# Fitting a nanobody to the helices of an SCP2 domain

How does a binder cover greasy side chains when charged ones lie right beside them? That is the problem posed by this SCP2 domain-containing protein from Cytobacillus. Its largely helical site mixes methionines and leucines, which favor burial, with lysines, arginines and aspartates, which need water or a polar partner.

Target sequence: MVSIEELIYHFNQSLRVNDHILMMLKEPIRIRVELEQNLMYLTLDRKRLLIKHTRPLKNYHINIQTTADHFHSLLQGRTSLKKQVDEKHIILKSTFRQLLKLDAIFVLNQK

Starting nanobody: DVQLVESGGGLVQPGGSLRLSCAASESTIKGSYIAWYRQGPGEQRELVAVIALFNYTAYADSVKGRFTISRDNAKNMVYLLMSNLRPEDTAVYYCNRVNGTPWGQGTQVTVSS

This is the structural model for those sequences.
């Protein structure tokens, strides 16, 4: 099974060279992810790309509740965030604009 | 992928406006991520604007606030409205699907007094 750290590494390798996505990342995005029993604290921005933090952040733009399998599928570009939210595989707390932005980022960063 | 066709370029004075058009002849652009690019003399093609699903848009810093990308799915068209044009906007402008090939001929925009 591929670790979350390995998935983040590959996500960032693709993202680093994707000017279309980098143009969308003018401000940092703070993301809290609840994977059943595990919590992850992520930031996504133009310079540092996707970073997993060991400690909670001050606040979050996006809160995601899902399973490891669904989240791994997002990072791998196998599904869209909006579809997973509509189908209730992912519970998302964010503005609608933030959902669309993050959805575009995940879709465009496919392979 | 099917080549997209650019049009609407021309000669304009500084401060002027132009609307560029991007047309697909053989396939729909609905559901596609479309971007505009430009290439000045002796330069590499650079990204100008992108339009994603549900009309989420993003722009290069050099054109933000002056250029607007839009989509009309019924007409199978994407547009780039360029306002307050400057001499440095002079370039051949191209549209394409993100990561798409082939490239069109482009449309020349010349901003000169």
């Amino acid at each position: 099974m591929v670790s979350i750290e390995e998935l983040i590494y590959h996500f960032n390798q693709s993202l680093r060279v994707n000017d279309h996505i980098l143009m969308m990342l003018k401000e940092p995005i703070r993301i809290r992810v609840e994977l059943e029993q595990n919590l992850m604290y992520l930031t996504l921005d133009r310079k540092r790309l996707l970073i997993k933090h060991t400690r909670p952040l001050k606040n979050y733009h996006i809160n995601i509740q899902t399973t490891a399998d669904h989240f791994h599928s997002l990072l791998q570009g196998r599904t869209s965030l909006k579809k997973q939210v509509d189908e209730k595989h992912i519970i998302l707390k964010s503005t609608f604009r933030q959902l669309l932005k993050l959805d575009a980022i995940f879709v465009l960063n496919q392979k | 992928d099917v080549q997209l066709v650019e049009s609407g370029g021309g000669l304009v004075q500084p401060g002027g406006s132009l609307r560029l058009s991007c047309a697909a002849s053989e396939s729909t652009i609905k559901g596609s991520y479309i971007a505009w690019y430009r290439q000045g003399p002796g330069e590499q093609r650079e990204l100008v604007a992108v339009i994603a699903l549900f009309n989420y848009t993003a722009y290069a810093d050099s054109v933000k606030g002056r250029f607007t990308i839009s989509r009309d799915n019924a007409k199978n068209m994407v547009y780039l409205l360029m306002s307050n044009l400057r001499p440095e906007d002079t370039a051949v402008y191209y549209c394409n699907r993100v990561n798409g090939t082939p490239w069109g001929q482009g449309t020349q925009v010349t901003v000169s007094s």

Each trial makes one or more swaps in the current lead, the best design so far. All structures are computed, and the effect of each swap is inferred from the predicted interface rather than measured. Residues are numbered sequentially along each chain, without an antibody numbering scheme.

## V50L

The binder's V50, in CDR2, rests against target M23. What does one more carbon do here?

It brings a predicted gain, and V50L joins the current lead. The leucine settles against target M24 instead, so its longer reach probably suits this pair of flexible, nonpolar methionines.

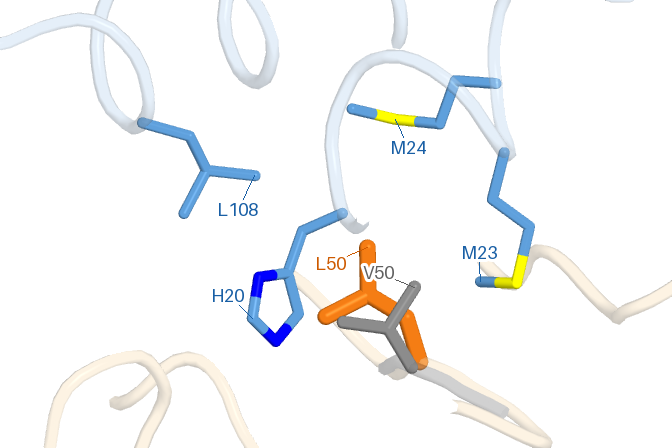
V50L beside target H20, M23, M24 and L108, with the old side chain gray, the new one orange and target residues blue. Here and below, any dashes link polar atoms that lie close in one sampled model; the description keeps to bonds found in a majority of the models.

## I34V/A52V

The binder's I34, in CDR1, has no steady target contact, while A52, in CDR2, grazes target A104. What if both become valine?

The prediction hardly moves, and the current lead stays. V52 sits more fully against A104, but contacts elsewhere are both made and broken, perhaps cancelling out.

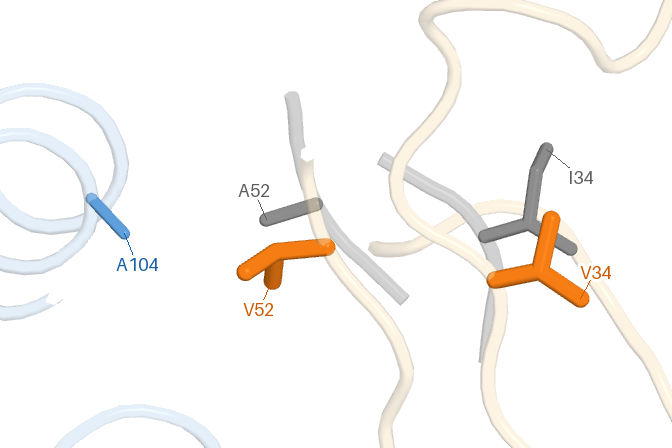
I34V/A52V, shown with target A104.

## L50V/A52V

The binder's L50 lies against target M24, and A52 just reaches target A104. Can bulk move from the first position to the second?

The pair is expected to hurt. V52 again meets A104, but V50 only brushes target M23. Since leucine beat valine in the first trial, shortening position 50 is the likelier cause.

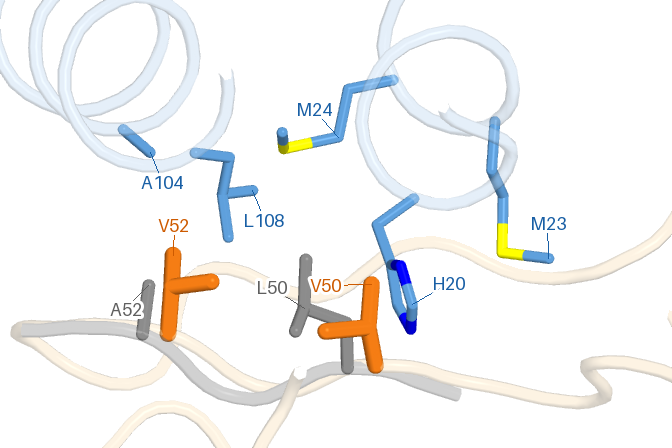
L50V/A52V among target H20, M23, M24, A104 and L108.

## A58G

In CDR2, the binder's A58 lightly touches target M23 and M24. What happens without its methyl group?

The result is a predicted loss. Glycine keeps only a faint touch on M23, and contacts with target K26, K82 and L100 slip elsewhere. A looser backbone may unsettle its neighbors, at least in this sequence context.

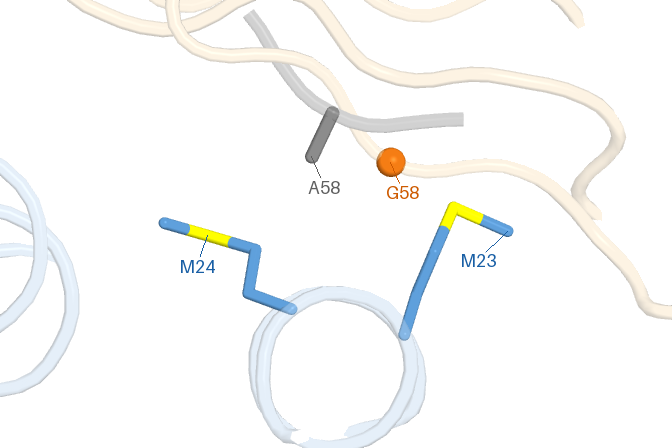
A58G next to target M23 and M24.

## A52G/Y59H

The binder's A52 skims target A104, and Y59, also in CDR2, makes a backbone hydrogen bond to target K26. How does shrinking both play out?

Together the swaps are expected to help, and both enter the current lead. G52 has no steady contact and H59 keeps the hydrogen bond, while binder L50 picks up target H20 and binder F54 picks up target F96. CDR2 may seat itself better, though this trial cannot credit either swap alone.

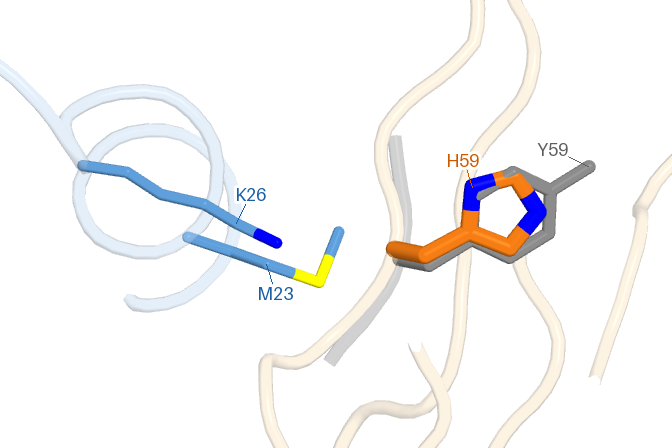
Y59H with target M23 and K26.

## G52V/A58G

The binder's G52 makes no lasting contact, and A58 grazes target M23 and M24. What comes of enlarging one and trimming the other?

A loss is predicted, although V52 now presses on target M24 and A104, and G58 brushes M23 and K26. A58G was unfavorable alone and may be responsible here too. Added contacts need not make a better design.

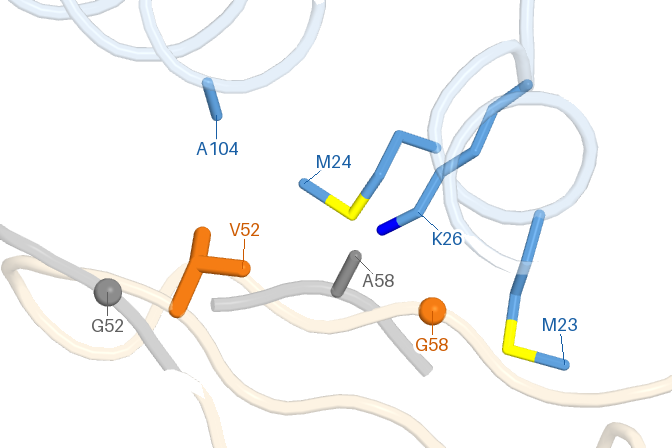
G52V/A58G near target M23, M24, K26 and A104.

## Y56M/A58G

The binder's Y56, in CDR2, lies across target M24, L100 and K101, while A58 skims the two methionines. How does glycine at 58 fare alongside methionine at 56?

The prediction is about level, so neither swap is kept. M56 holds L100 and K101 but gives up M24. Binder T57 gains a backbone hydrogen bond to target K26, and binder K64 no longer sits close to that like charge, which may offset the glycine's cost.

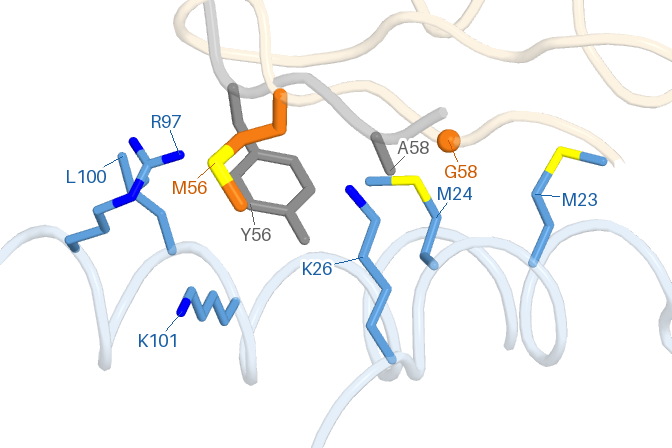
Y56M/A58G with target M23, M24, K26, R97, L100 and K101.

## Y33H

In CDR1, the binder's Y33 covers target A104 and L108. What does a different aromatic ring do?

It produces a large predicted loss. Histidine retains L108 but loses A104, and binder F54 leaves target F96. The smaller, more polar ring probably covers this nonpolar stretch of helix less well.

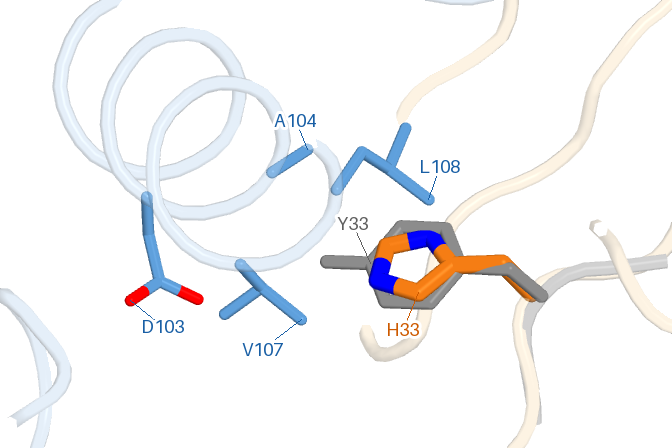
Y33H facing target D103, A104, V107 and L108.

## V98L

The binder's V98, in CDR3, nestles against target H20 and L108. How does this valine respond to becoming leucine?

The swap is expected to hurt badly. The nanobody can no longer be placed reliably, leaving no new contacts to interpret. One inference is that this space fits compact valine closely, so the same extension that suited position 50 is unwelcome here.

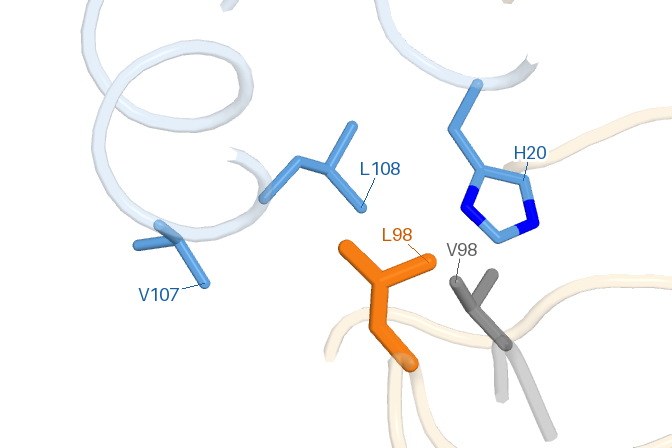
V98L beside target H20, V107 and L108.

## Y33P/N99H

The binder's Y33 rests on target A104 and L108, and N99, in CDR3, just reaches target H20. What do proline and histidine make of these positions?

They give a predicted loss. P33 keeps only L108, while H99 forms a hydrogen bond to target N18. Uncovering A104 is again a plausible cost. The new bond might explain why the drop is smaller than with Y33H, but N99H is never tried alone.

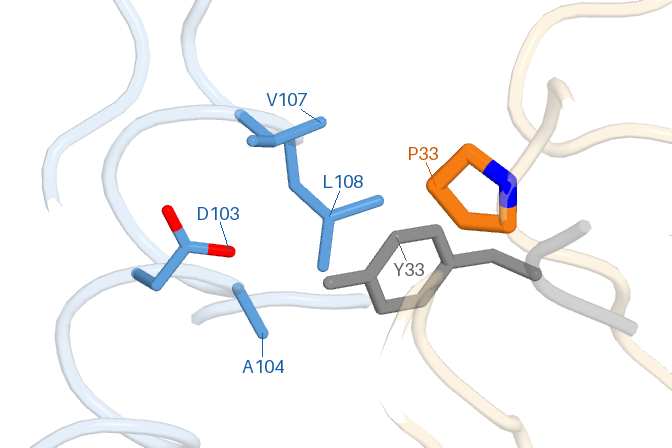
Y33P against target D103, A104, V107 and L108.

## Y33H/V98L

The binder's Y33 and V98 share target L108, and also touch A104 and H20 respectively. What if the first shrinks as the second grows?

The predicted loss is large, and no dependable arrangement of the complex emerges. Each swap was costly alone, and neither appears to compensate for the other.

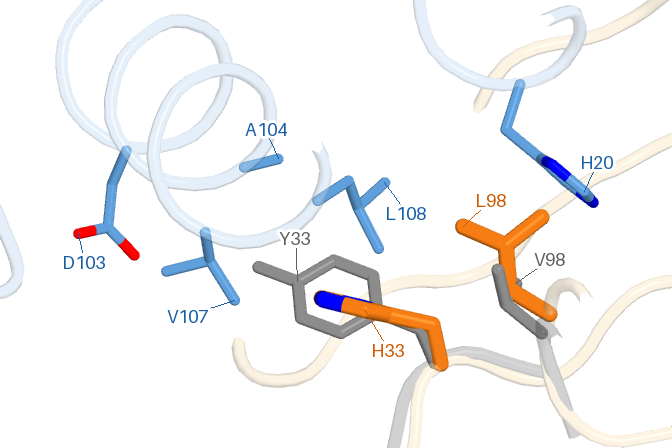
Y33H/V98L laid onto the current lead's pose, with target H20, D103, A104, V107 and L108.

## H59T

The binder's H59 has a backbone hydrogen bond to target K26. Does it matter if threonine replaces the ring?

Essentially no change is predicted, and histidine stays. T59 makes the same bond, as is reasonable for an interaction that runs through the main chain.

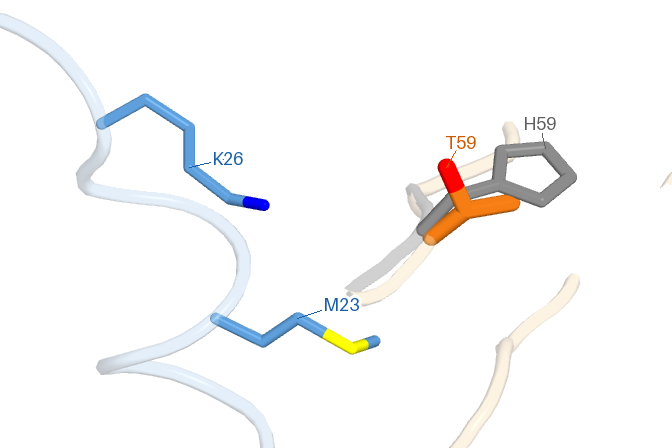
H59T alongside target M23 and K26.

## V98Q

The binder's V98 touches both the polar H20 and the nonpolar L108 of the target. How does glutamine suit that mixed setting?

A steep loss is predicted, with no trustworthy placement of the binder. Glutamine and leucine differ in polarity, but both are longer than valine and lack its branch next to the backbone, which points toward size or shape.

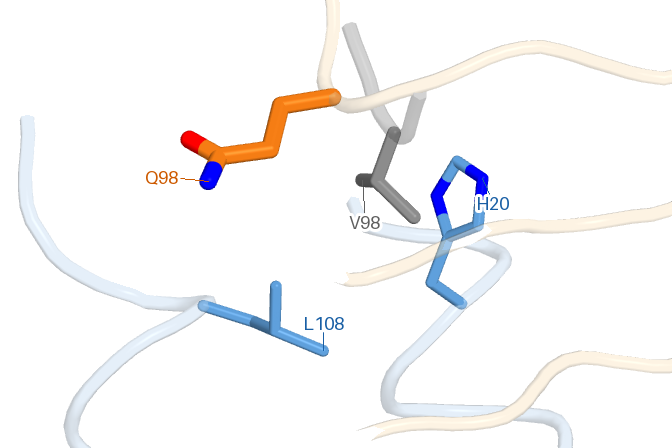
V98Q superimposed on the current lead's pose, with target H20 and L108.

## Y33N/L50V

The binder's Y33 covers target A104 and L108, while L50 now spans target H20, M23 and M24. What follows from shortening both?

This pair is expected to hurt greatly, and the binding geometry becomes uncertain. Both swaps remove nonpolar surface where earlier trials suggest it matters, though their shares cannot be separated.

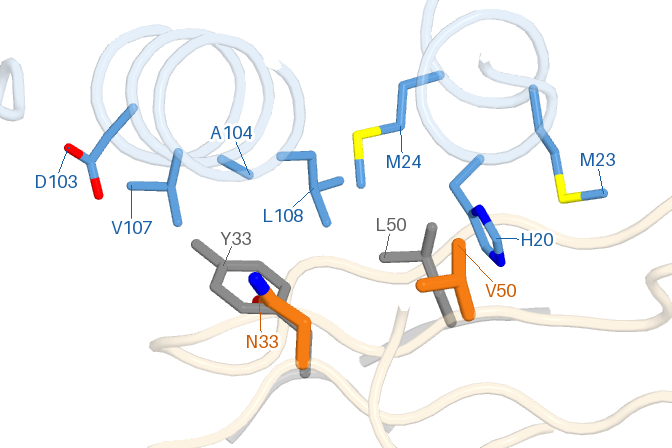
Y33N/L50V amid target H20, M23, M24, D103, A104, V107 and L108.

## Y56E/V98Y

The binder's Y56 contacts target M24, L100 and K101, and V98 contacts target H20 and L108. How do an acid near that lysine and a ring at 98 fare?

They bring a large predicted loss and no reliable model of the complex. Tyrosine at 98 is suspect, given the other enlargements there, so glutamate at 56 cannot be judged on its own.

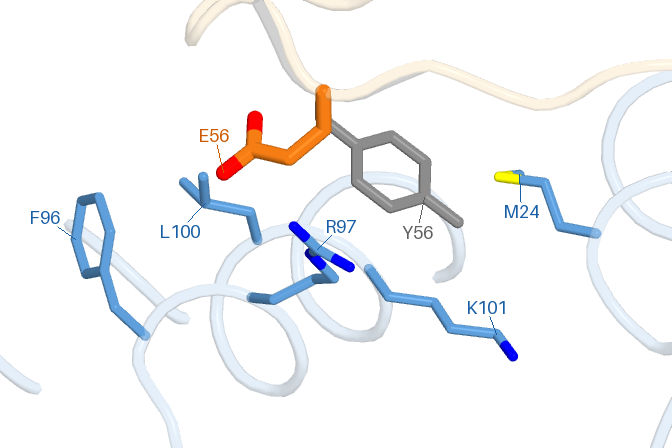
Y56E overlaid on the current lead's pose, with target M24, F96, R97, L100 and K101.

## Y33I/V98I

The binder's Y33 and V98 together cover target H20, A104 and L108. What does isoleucine, nonpolar and branched like valine, do at both positions?

The prediction falls sharply, and the nanobody finds no convincing position. Hydrophobicity alone seems insufficient, though the cause could be the missing ring, the extra carbon at 98, or both.

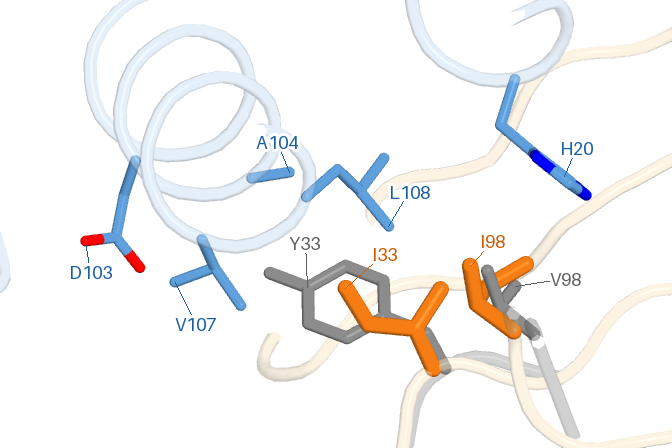
Y33I/V98I with target H20, D103, A104, V107 and L108.

## F54M/H59Y

The binder's F54, in CDR2, leans on target K82, F96 and L100, and H59 bonds to target K26. What happens with methionine at 54 and tyrosine back at 59?

The predicted result is roughly a tie, and the current lead stands. M54 keeps only L100, and Y59 preserves the backbone bond. The contacts do not explain why losing K82 and F96 costs so little.

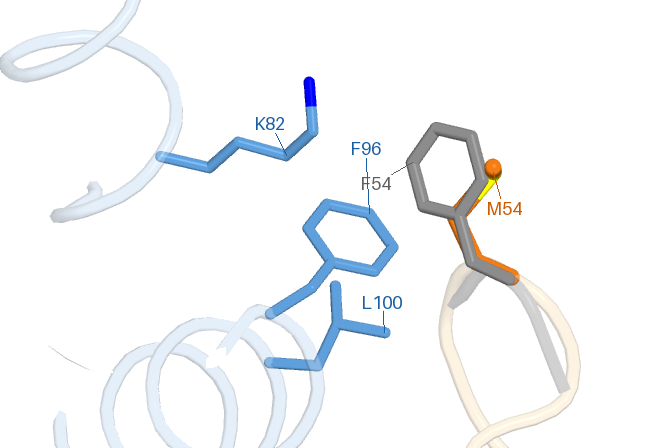
F54M near target K82, F96 and L100.

## A35T/L53R

The binder's A35, in CDR1, grazes target H20, and L53, in CDR2, brushes target L100 and D103. What do a hydroxyl and a positive charge bring?

The combination is expected to hurt. T35 sits more closely against H20, but R53 only skims target S80 and forms no salt bridge with D103. Binder L50 loses target M23 and binder F54 loses target F96, suggesting that one or both swaps disturb the existing fit.

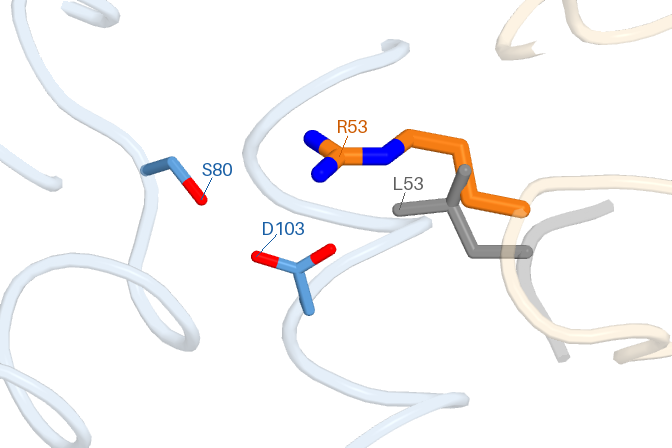
L53R beside target S80 and D103.

## The design carried forward

The best design overall carries V50L/A52G/Y59H. It shows a large predicted gain over the start, although its modelled interface is only moderately confident.

Final nanobody: DVQLVESGGGLVQPGGSLRLSCAASESTIKGSYIAWYRQGPGEQRELVALIGLFNYTAHADSVKGRFTISRDNAKNMVYLLMSNLRPEDTAVYYCNRVNGTPWGQGTQVTVSS

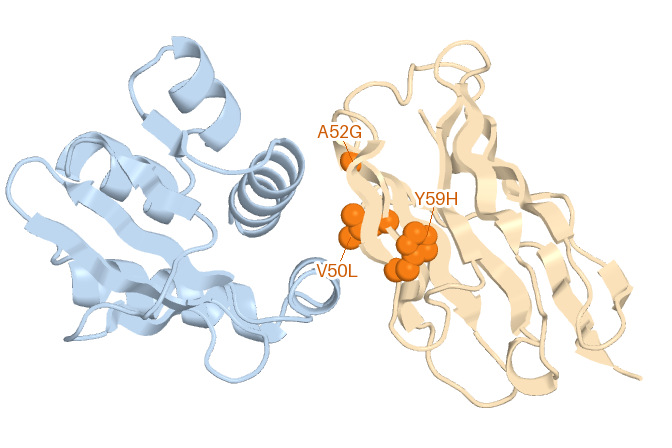
The whole final complex, with the target pale blue, the binder pale orange and the side chains changed by V50L/A52G/Y59H as orange spheres.

So what does this target want from a binder? The predictions favor closely fitted cover of its nonpolar helical surface. Most clearly, they favor tyrosine at binder position 33 over target A104 and L108, and compact valine at 98 against target H20 and L108. Leucine is preferred to valine at 50, where it spans target H20, M23 and M24.

Binder F54 and Y56 extend that cover around target L100, and each tolerates methionine in the pairing tried. Position 59 holds target K26 through a backbone bond and appears to accept several side chains. Glycine at 52 belongs to the favored design, though its effect is never isolated. In the binder's framework, Y37 hydrogen-bonds to target H20, L47 rests on H20 and M23, and D61 forms salt bridges with target K26 and R46, but no trial tests these positions.

The predictions argue against smaller side chains at 33, larger ones at 98, glycine at 58 on its own, and the A35T/L53R pair.